The target is a MarR family winged helix-turn-helix transcriptional regulator from Pseudomonas.

Target sequence: MSNLNLSEATTTPLWLINKLGEGLRQRTLADHMGLEGQSLVRLLDQLENAGLVVRRDDPSDRRAKALYLTDAGRKLAEQAELVVRKIRARLLDDVPAEHLAIIDGVFDKIITAASD

Starting minibinder, 93 residues: MSKDEFKQLLKLLEALLKRVDKLGEKGGDASPGERFFLRFIFKELAEIAKAIAALAKNEDFSEEDIDKLKDYAKILKDIVREQRRDRKDDKDD

Backbone model:
């Protein structure tokens, strides 16, 4: 039973900032969410006004914004992780362990090839 | 990596994409909160599948495209590793 007014629009960015790491660039978040820049700016305004996210200038590039969670935002991201864990299990529990290992190994190869 | 390994991987990714799509259908079992993850993972899996197909065709990638693929791969690897860890913990209980 949910005791919070969490929406998909609120849950996704909080979970992603927590997962990818605080200090995440705004552009990177937009890419992972599949959002245009202006749509993400409006969402981040709402989250900042709600006391869940803080935006800070990058000292090396004042045009870049880095994203941080407040304590309240971090708590909501952790609650979202519990939901993610359950749906992840529904998605992957039927996948044989050997197939998961194949997928994991390919990700290693992609990461290695890209490190050139 | 051999052509057969690429084909097997693409079949696995396509099967996962179909399952993600079915789980995320309106009127399906997924809650609204769960649908955000399914839409996210669908995008990530689709991007990886496209990259693998391009690699099989020896297509060039820009440095920006390579960086994005590394991010997608790291996220998906973490998700897969967390599932493998949880599966192991459940068996130990």
């Amino acid at each position: 039973m949910s005791n919070l007014n969490l929406s998909e629009a609120t849950t996704t960015p909080l979970w992603l900032i927590n997962k990818l790491g605080e200090g995440l660039r705004q552009r990177t978040l937009a890419d992972h969410m599949g959002l245009e820049g202006q749509s993400l700016v409006r969402l981040l305004d709402q989250l900042e006004n709600a006391g869940l996210v803080v935006r800070r200038d990058d000292p090396s590039d004042r045009r870049a914004k880095a994203l941080y969670l407040t304590d309240a935002g971090r708590k909501l991201a952790e609650q979202a992780e519990l939901v993610v864990r359950k749906i992840r299990a529904r998605l992957l529990d039927d996948v044989p362990a050997e197939h998961l290992a194949i997928i994991d190994g390919v990700f290693d190869k992609i990461i290695t090839a890209a490190s050139d | 990596m051999s052509k057969d390994e690429f084909k097997q991987l693409l079949k696995l990714l396509e099967a996962l994409l179909k399952r993600v799509d079915k789980l995320g259908e309106k009127g399906g079992d997924a809650s609204p909160g769960e649908r955000f993850f399914l839409r996210f993972i669908f995008k990530e899996l689709a991007e990886i599948a496209k990259a693998i197909a391009a690699l099989a065709k020896n297509e060039d990638f820009s440095e920006e495209d390579i960086d994005k693929l590394k991010d997608y791969a790291k996220i998906l690897k973490d998700i897969v590793r967390e599932q493998r860890r949880d599966r192991k913990d459940d068996k130990d209980d």

All structures and binding effects described here come from computation, not from measurement.

## Trial 1: Phe40→Tyr

Phe40→Tyr, in the binder's second helix, scores far below the starting design. The phenylalanine rests against target Trp15 and Leu16, whereas the tyrosine variant cannot be placed reliably on the target. Tyrosine adds only a hydroxyl, so this nonpolar patch probably lacks either room for that group or a hydrogen-bond partner for it.

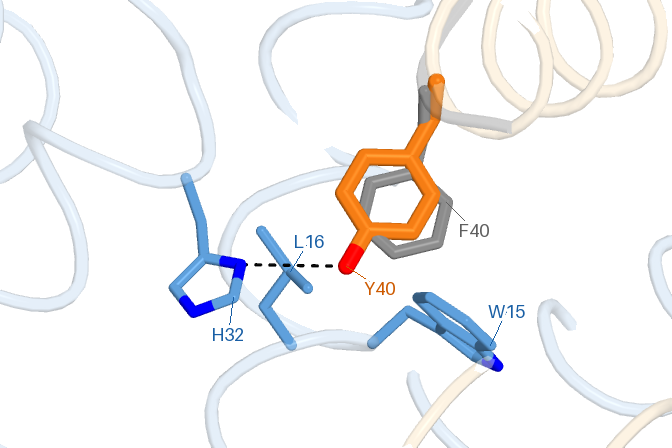
Phe40→Tyr, with the old side chain in gray, the new one in orange, and target Trp15, Leu16 and His32 in blue. Here and below, any dashes link polar atoms that lie close in one sampled model; the description keeps to bonds found in a majority of the models.

## Trial 2: Leu23→Ile and Gln83→Asp

Combining Leu23→Ile in the first helix with Gln83→Asp in the third brings a large predicted loss. Binder Leu23 lies against target Arg90 and Leu91, while Gln83 hydrogen-bonds to target Arg88 and Asp93 and touches Leu92. The variant's position is uncertain. A shorter, negative side chain near target Asp93 is a plausible liability, but neither change is isolated.

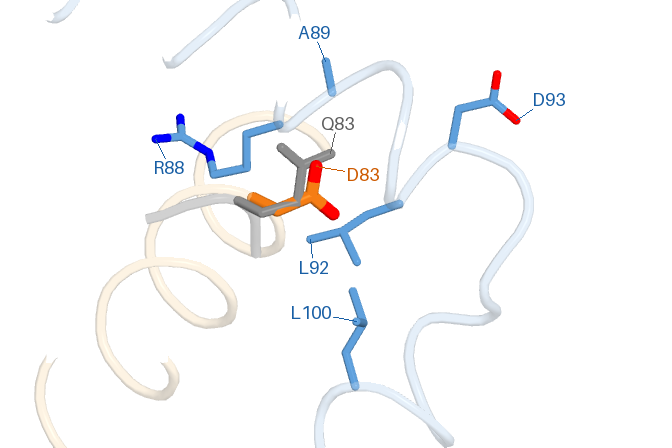
Gln83→Asp with target Arg88, Leu92 and Asp93.

## Trial 3: Gly33→Ala and Phe40→Tyr

Gly33→Ala with Phe40→Tyr, both in the second helix, is predicted to be highly deleterious. Binder Gly33 only grazes target Val83, and the variant has no dependable binding geometry. Since the tyrosine alone produces a large loss, the result says little about alanine.

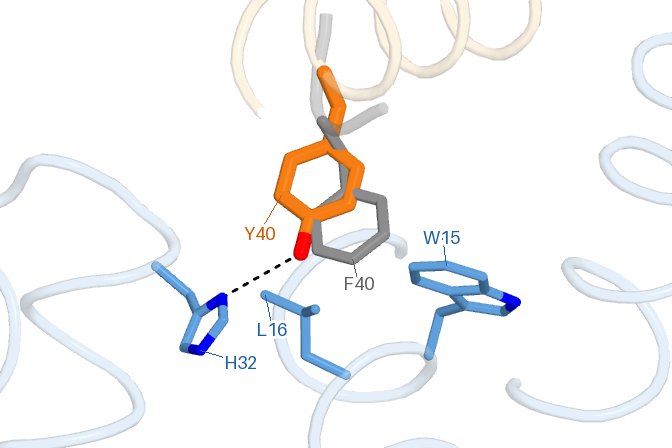
Phe40→Tyr beside target Trp15, Leu16 and His32.

## Trial 4: Gln83→Asp and Asp86→Glu

With Gln83→Asp and Asp86→Glu in the third helix, the modelled interface deteriorates sharply. Binder Asp86 forms salt bridges with target Arg85 and Arg88; the variant's contacts cannot be assigned. Glutamate preserves the charge needed for those bridges, so suspicion falls on replacing the hydrogen-bonding amide of Gln83.

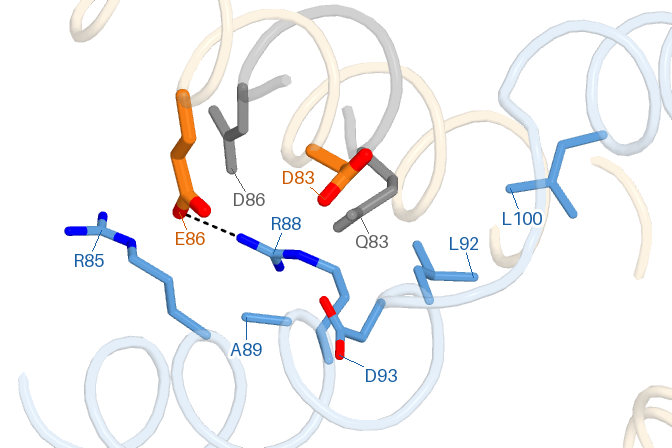
Gln83→Asp and Asp86→Glu with target Arg85, Arg88, Leu92 and Asp93.

## Trial 5: Phe36→Tyr and Arg87→Glu

Phe36→Tyr in the second helix and Arg87→Glu in the third are together predicted to be very harmful. Binder Phe36 nestles among target Glu8, Thr11, Thr12, Trp15 and Val84, and Arg87 hydrogen-bonds to the target backbone at Leu92, Asp93 and Val95. No convincing complex emerges for the variant. Glutamate cannot donate those bonds, and the added hydroxyl may be hard to bury, so either change could be responsible.

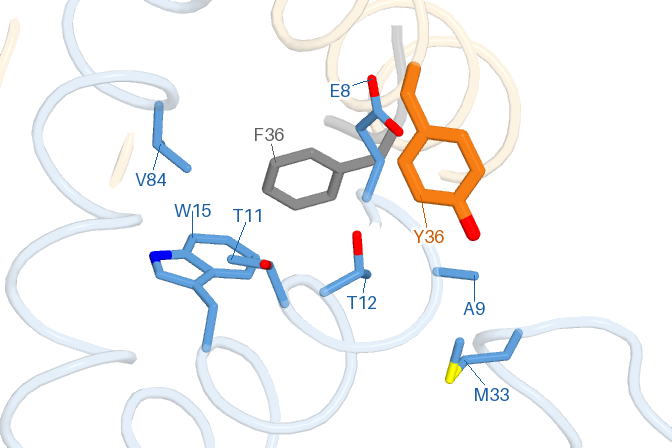
Phe36→Tyr among target Glu8, Thr11, Thr12, Trp15 and Val84.

## Trial 6: Leu12→Ala and Gln83→Asn

Leu12→Ala in the first helix, paired with Gln83→Asn, scores below the starting design. Binder Leu12 contacts target His99 and Ile102, and the variant's placement is unresolved. Both changes shorten a side chain: alanine offers less packing surface, and asparagine may hold its amide too far from target Arg88 and Asp93.

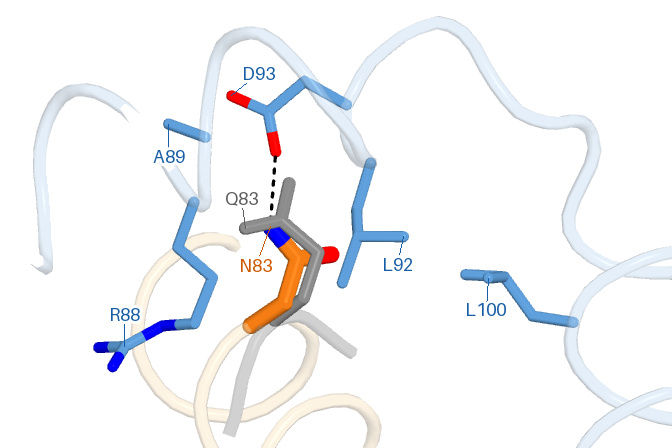
Gln83→Asn near target Arg88, Leu92 and Asp93.

## Trial 7: Leu12→Ser and Leu76→Lys

Leu12→Ser together with Leu76→Lys gives a large predicted loss. Binder Leu76, in the third helix, leans on target Phe107, and the variant again settles into no reliable arrangement. Burying a lysine charge against that ring would probably be costly, although the small, polar serine may contribute. The starting design remains the running best.

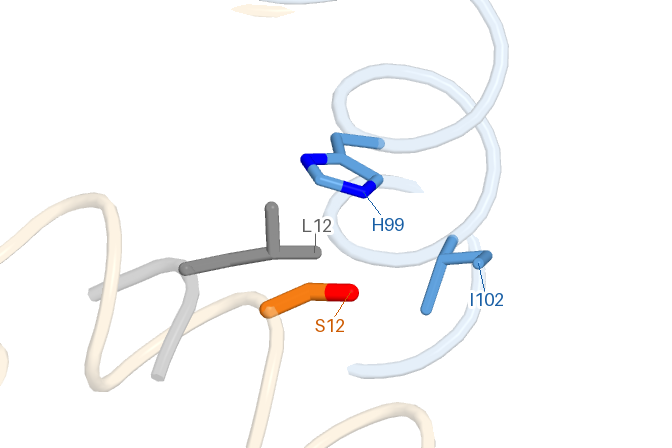
Leu12→Ser with target His99 and Ile102.

## Trial 8: Lys68→Met

Lys68→Met, in the third helix, is predicted to be neutral and is not kept. Lysine scarcely reaches target Asp31, whereas methionine packs against it. Meanwhile binder Phe36 loses target Val84, and binder Ile75 loses target His32. A nonpolar contact with an aspartate presumably offers little.

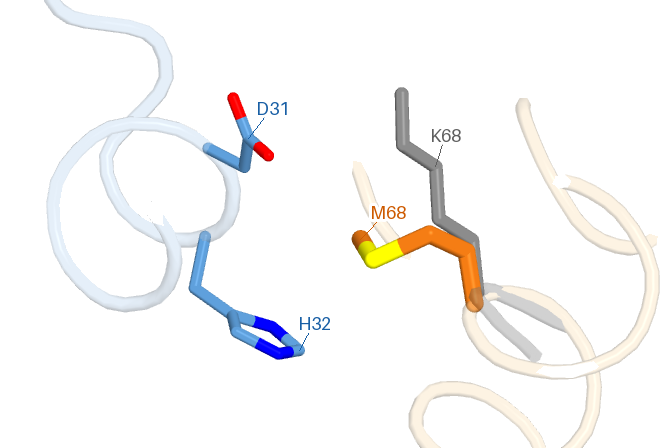
Lys68→Met beside target Asp31 and His32.

## Trial 9: Leu12→His and Ile79→Leu

With Leu12→His and Ile79→Leu, the modelled interface improves, and both enter the running best. Histidine keeps the contact with target Ile102 and exchanges His99 for Val106. In the third helix, Leu79 retains target Arg88 and also reaches Trp15, perhaps because leucine branches farther from the backbone.

Elsewhere, binder Leu13 gains target Phe107, while the salt bridge from binder Asp29 to target Arg90 disappears. Better packing may outweigh the lost contacts, but the credit belongs to the pair.

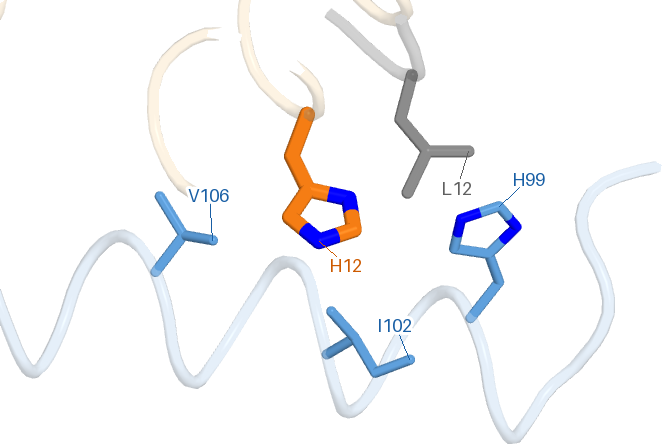
Leu12→His with target His99, Ile102 and Val106.

## Trial 10: Arg84→Leu and Asp86→Glu

Arg84→Leu and Asp86→Glu, late in the third helix, yield a predicted gain and are carried forward. Arginine touches target Leu100 and Ala101 and pairs with Asp104; leucine gives up that salt bridge and sits on Ala97 and Leu100, a nonpolar surface that plausibly suits it. Binder Glu86 keeps the bridges to target Arg85 and Arg88 and adds packing against Arg85.

Farther away, binder Phe6 and Leu55 meet target Ala113, and Leu55 also meets target Ile110. The contributions of the two changes cannot be separated.

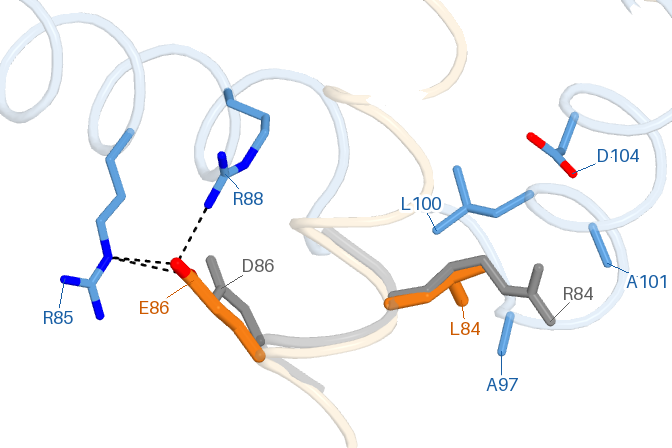
Arg84→Leu and Asp86→Glu with target Arg85, Arg88, Ala97, Leu100 and Asp104.

## Trial 11: Leu69→Phe

Leu69→Phe, in the third helix, is predicted to be harmful. Leucine only brushes target Ile111 and Ala114, and phenylalanine merely brushes Ile110. Although some contacts form elsewhere, binder Phe6 and Leu55 lose their hold around target Ala113. The larger ring may shift the helices without finding useful packing of its own.

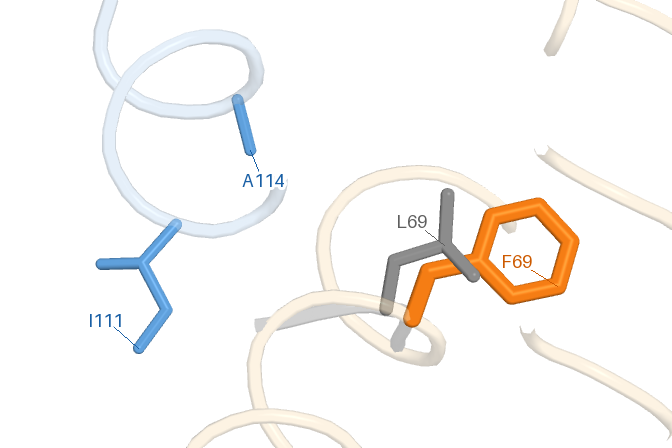
Leu69→Phe near target Ile111 and Ala114.

## Trial 12: Leu13→Val and Asp29→Gly

Leu13→Val in the first helix and Asp29→Gly in the following loop score about level with the running best, which stands. Leucine contacts target Val106 and Phe107, while the shorter valine hardly reaches Val106. Glycine turns a marginal contact with target Arg90 into a hydrogen bond from its own backbone. The effects may cancel, or both may be small.

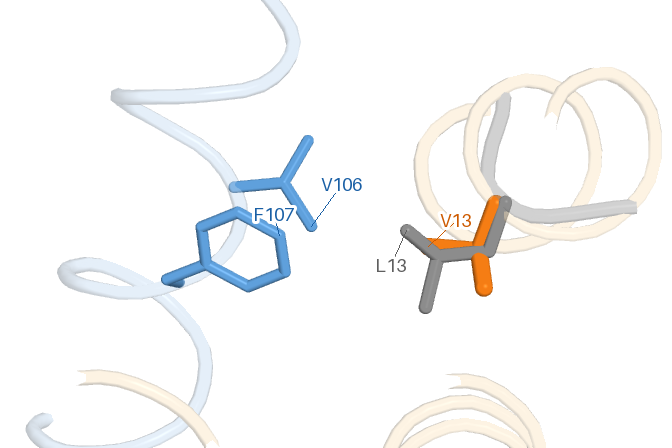
Leu13→Val with target Val106 and Phe107.

## Trial 13: Leu16→Met and Arg39→Gln

Leu16→Met in the first helix and Arg39→Gln in the second produce a predicted loss. Methionine keeps leucine's contact with target Leu91 but trades Ile103 for Leu92. Neither residue at binder position 39 engages the target consistently. Packing by binder Phe6 and Leu55 is again lost as other contacts form, but no clear cause stands out.

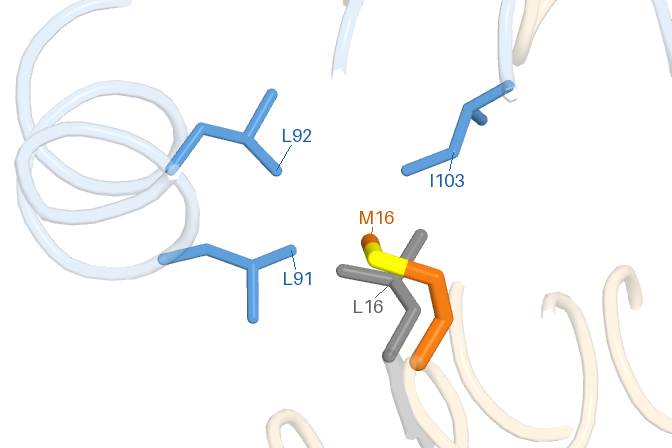
Leu16→Met among target Leu91, Leu92 and Ile103.

## Trial 14: Phe61→Met and Leu84→Val

On making Phe61→Met, in the loop before the third helix, and Leu84→Val, the modelled interface deteriorates. Phenylalanine rests on target Ala114, whereas methionine finds no lasting partner. Valine holds target Leu100 but loses Ala97. Reduced nonpolar coverage at either site could account for the result.

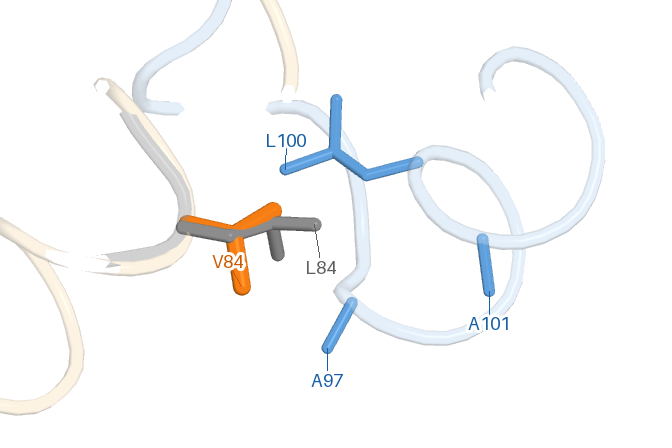
Leu84→Val with target Ala97, Leu100 and Ala101.

## Trial 15: Ile75→Phe and Asp78→Val

The third-helix pair Ile75→Phe and Asp78→Val scores below the running best. Phenylalanine touches the same target residues as isoleucine: Trp15, Leu16, Leu20 and His32. Valine removes the aspartate's salt bridge to target Lys19 and makes only a glancing contact there. Losing that charge pair is a reasonable explanation, though crowding by the ring is not excluded.

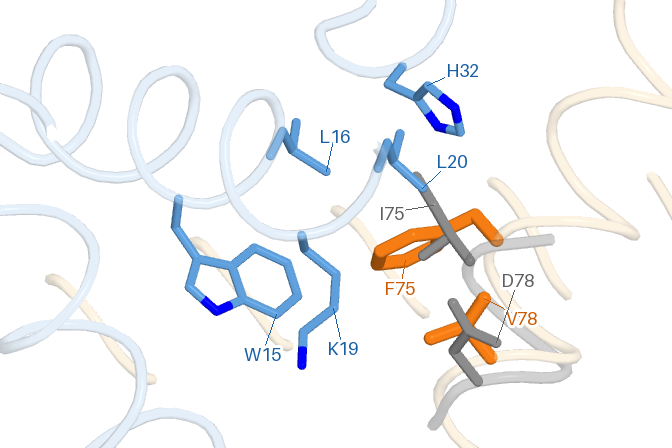
Ile75→Phe and Asp78→Val with target Trp15, Leu16, Lys19, Leu20 and His32.

## Trial 16: Leu23→Phe and Gln83→Pro

Leu23→Phe with Gln83→Pro is predicted to be strongly deleterious. Phenylalanine stays on target Arg90 and Leu91 but loses Ile87. Proline still touches target Arg88, yet forfeits the hydrogen bonds to Arg88 and Asp93 and the contact with Leu92. It also tends to disrupt helices. Every replacement of binder Gln83 accompanies a loss, which suggests that its length and amide matter, although it is never changed alone.

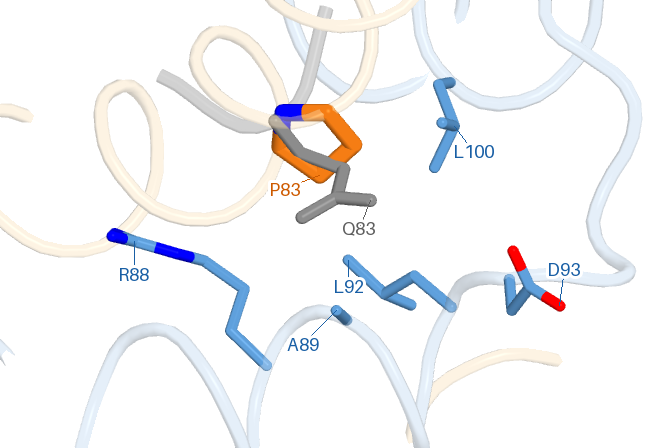
Gln83→Pro beside target Arg88, Leu92 and Asp93.

## Trial 17: Lys74→Phe

Lys74→Phe, in the third helix, is predicted to be beneficial and joins the running best. Lysine hydrogen-bonds to the backbone of target Lys19; phenylalanine instead lies against both Lys19 and Leu20. The ring probably suits the leucine and the hydrocarbon stem of the target lysine, and it removes a positive charge near another. The gain comes even though binder Gln83 loses its hydrogen bond to target Arg88.

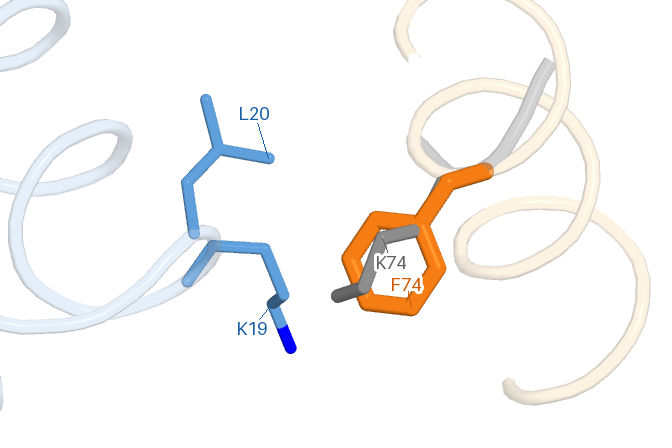
Lys74→Phe with target Lys19 and Leu20.

## Trial 18: Gly33→His and Phe61→Met

Gly33→His plus Phe61→Met is predicted to be harmless, but offers no gain and is not retained. Glycine skims target Glu8, while histidine packs against Ser7 and Glu8. Methionine largely surrenders phenylalanine's contact with target Ala114. The new packing may compensate for the old, or both positions may be tolerant.

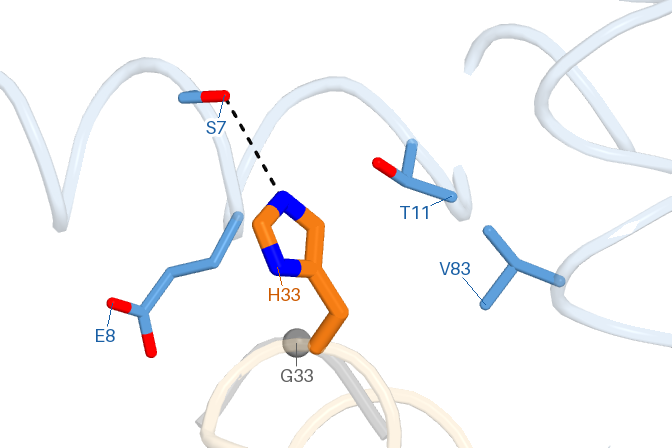
Gly33→His near target Ser7, Glu8, Thr11 and Val83.

## Trial 19: Lys77→Arg

Lys77→Arg, in the third helix, results in a predicted loss. Lysine lies on target Phe107 and bridges both Asp104 and Asp108. Arginine keeps Phe107 and reaches Ile111 on the target, but bridges only Asp108, and binder Leu55 loses target Ile110 and Ala113. With charge unchanged, the shape of the side chain appears to matter.

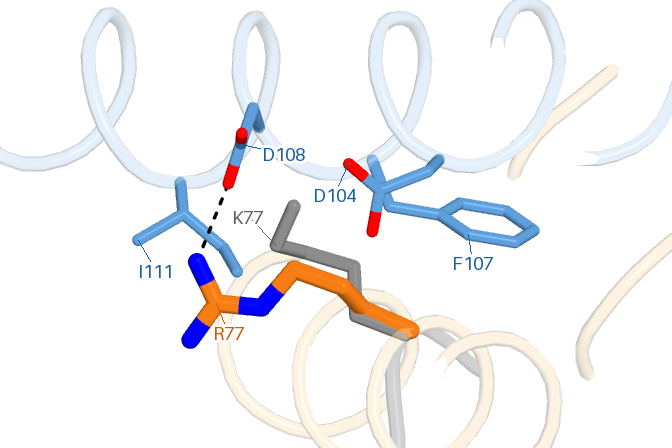
Lys77→Arg with target Asp104, Phe107, Asp108 and Ile111.

## What the target wants from a binder

The overall best is the design from trial 17, which scores far above the start. It carries Leu12→His, Lys74→Phe, Ile79→Leu, Arg84→Leu and Asp86→Glu.

Final sequence: MSKDEFKQLLKHLEALLKRVDKLGEKGGDASPGERFFLRFIFKELAEIAKAIAALAKNEDFSEEDIDKLKDYAFILKDLVREQLRERKDDKDD

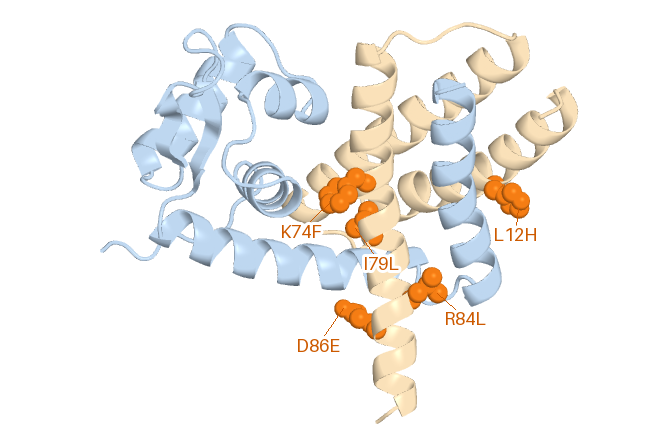
The whole final complex, with the target in pale blue, the binder in pale orange and the side chains that differ from the start as orange spheres.

The predictions favor broad nonpolar packing from all three binder helices. Binder Phe37, Phe40, Ile75 and Leu79 gather around target Trp15, and Phe74 extends this patch to target Lys19 and Leu20, the only gain traced to a single change. Binder Leu13, Leu45, Ile48 and Leu76 surround target Phe107. Leucines at binder positions 23, 55 and 84 cover target Leu91, Ala113 and Leu100 respectively, and histidine fits at 12, against target Ile102 and Val106.

Around that packing, the predictions favor polar side chains of suitable reach: glutamine at 83 for target Asp93, arginine at 87 for the backbone of the same target loop, lysine at 77 between target Asp104 and Asp108, aspartate at 78 for target Lys19, and an acid at 86 for target Arg85 and Arg88.

They most clearly disfavor tyrosine at binder position 40, phenylalanine at 69 and arginine at 77, each tested alone. Paired changes also argue, less directly, against replacing binder Gln83, putting a charge at 76, removing the one at 78, reversing the one at 87 or shortening Leu84.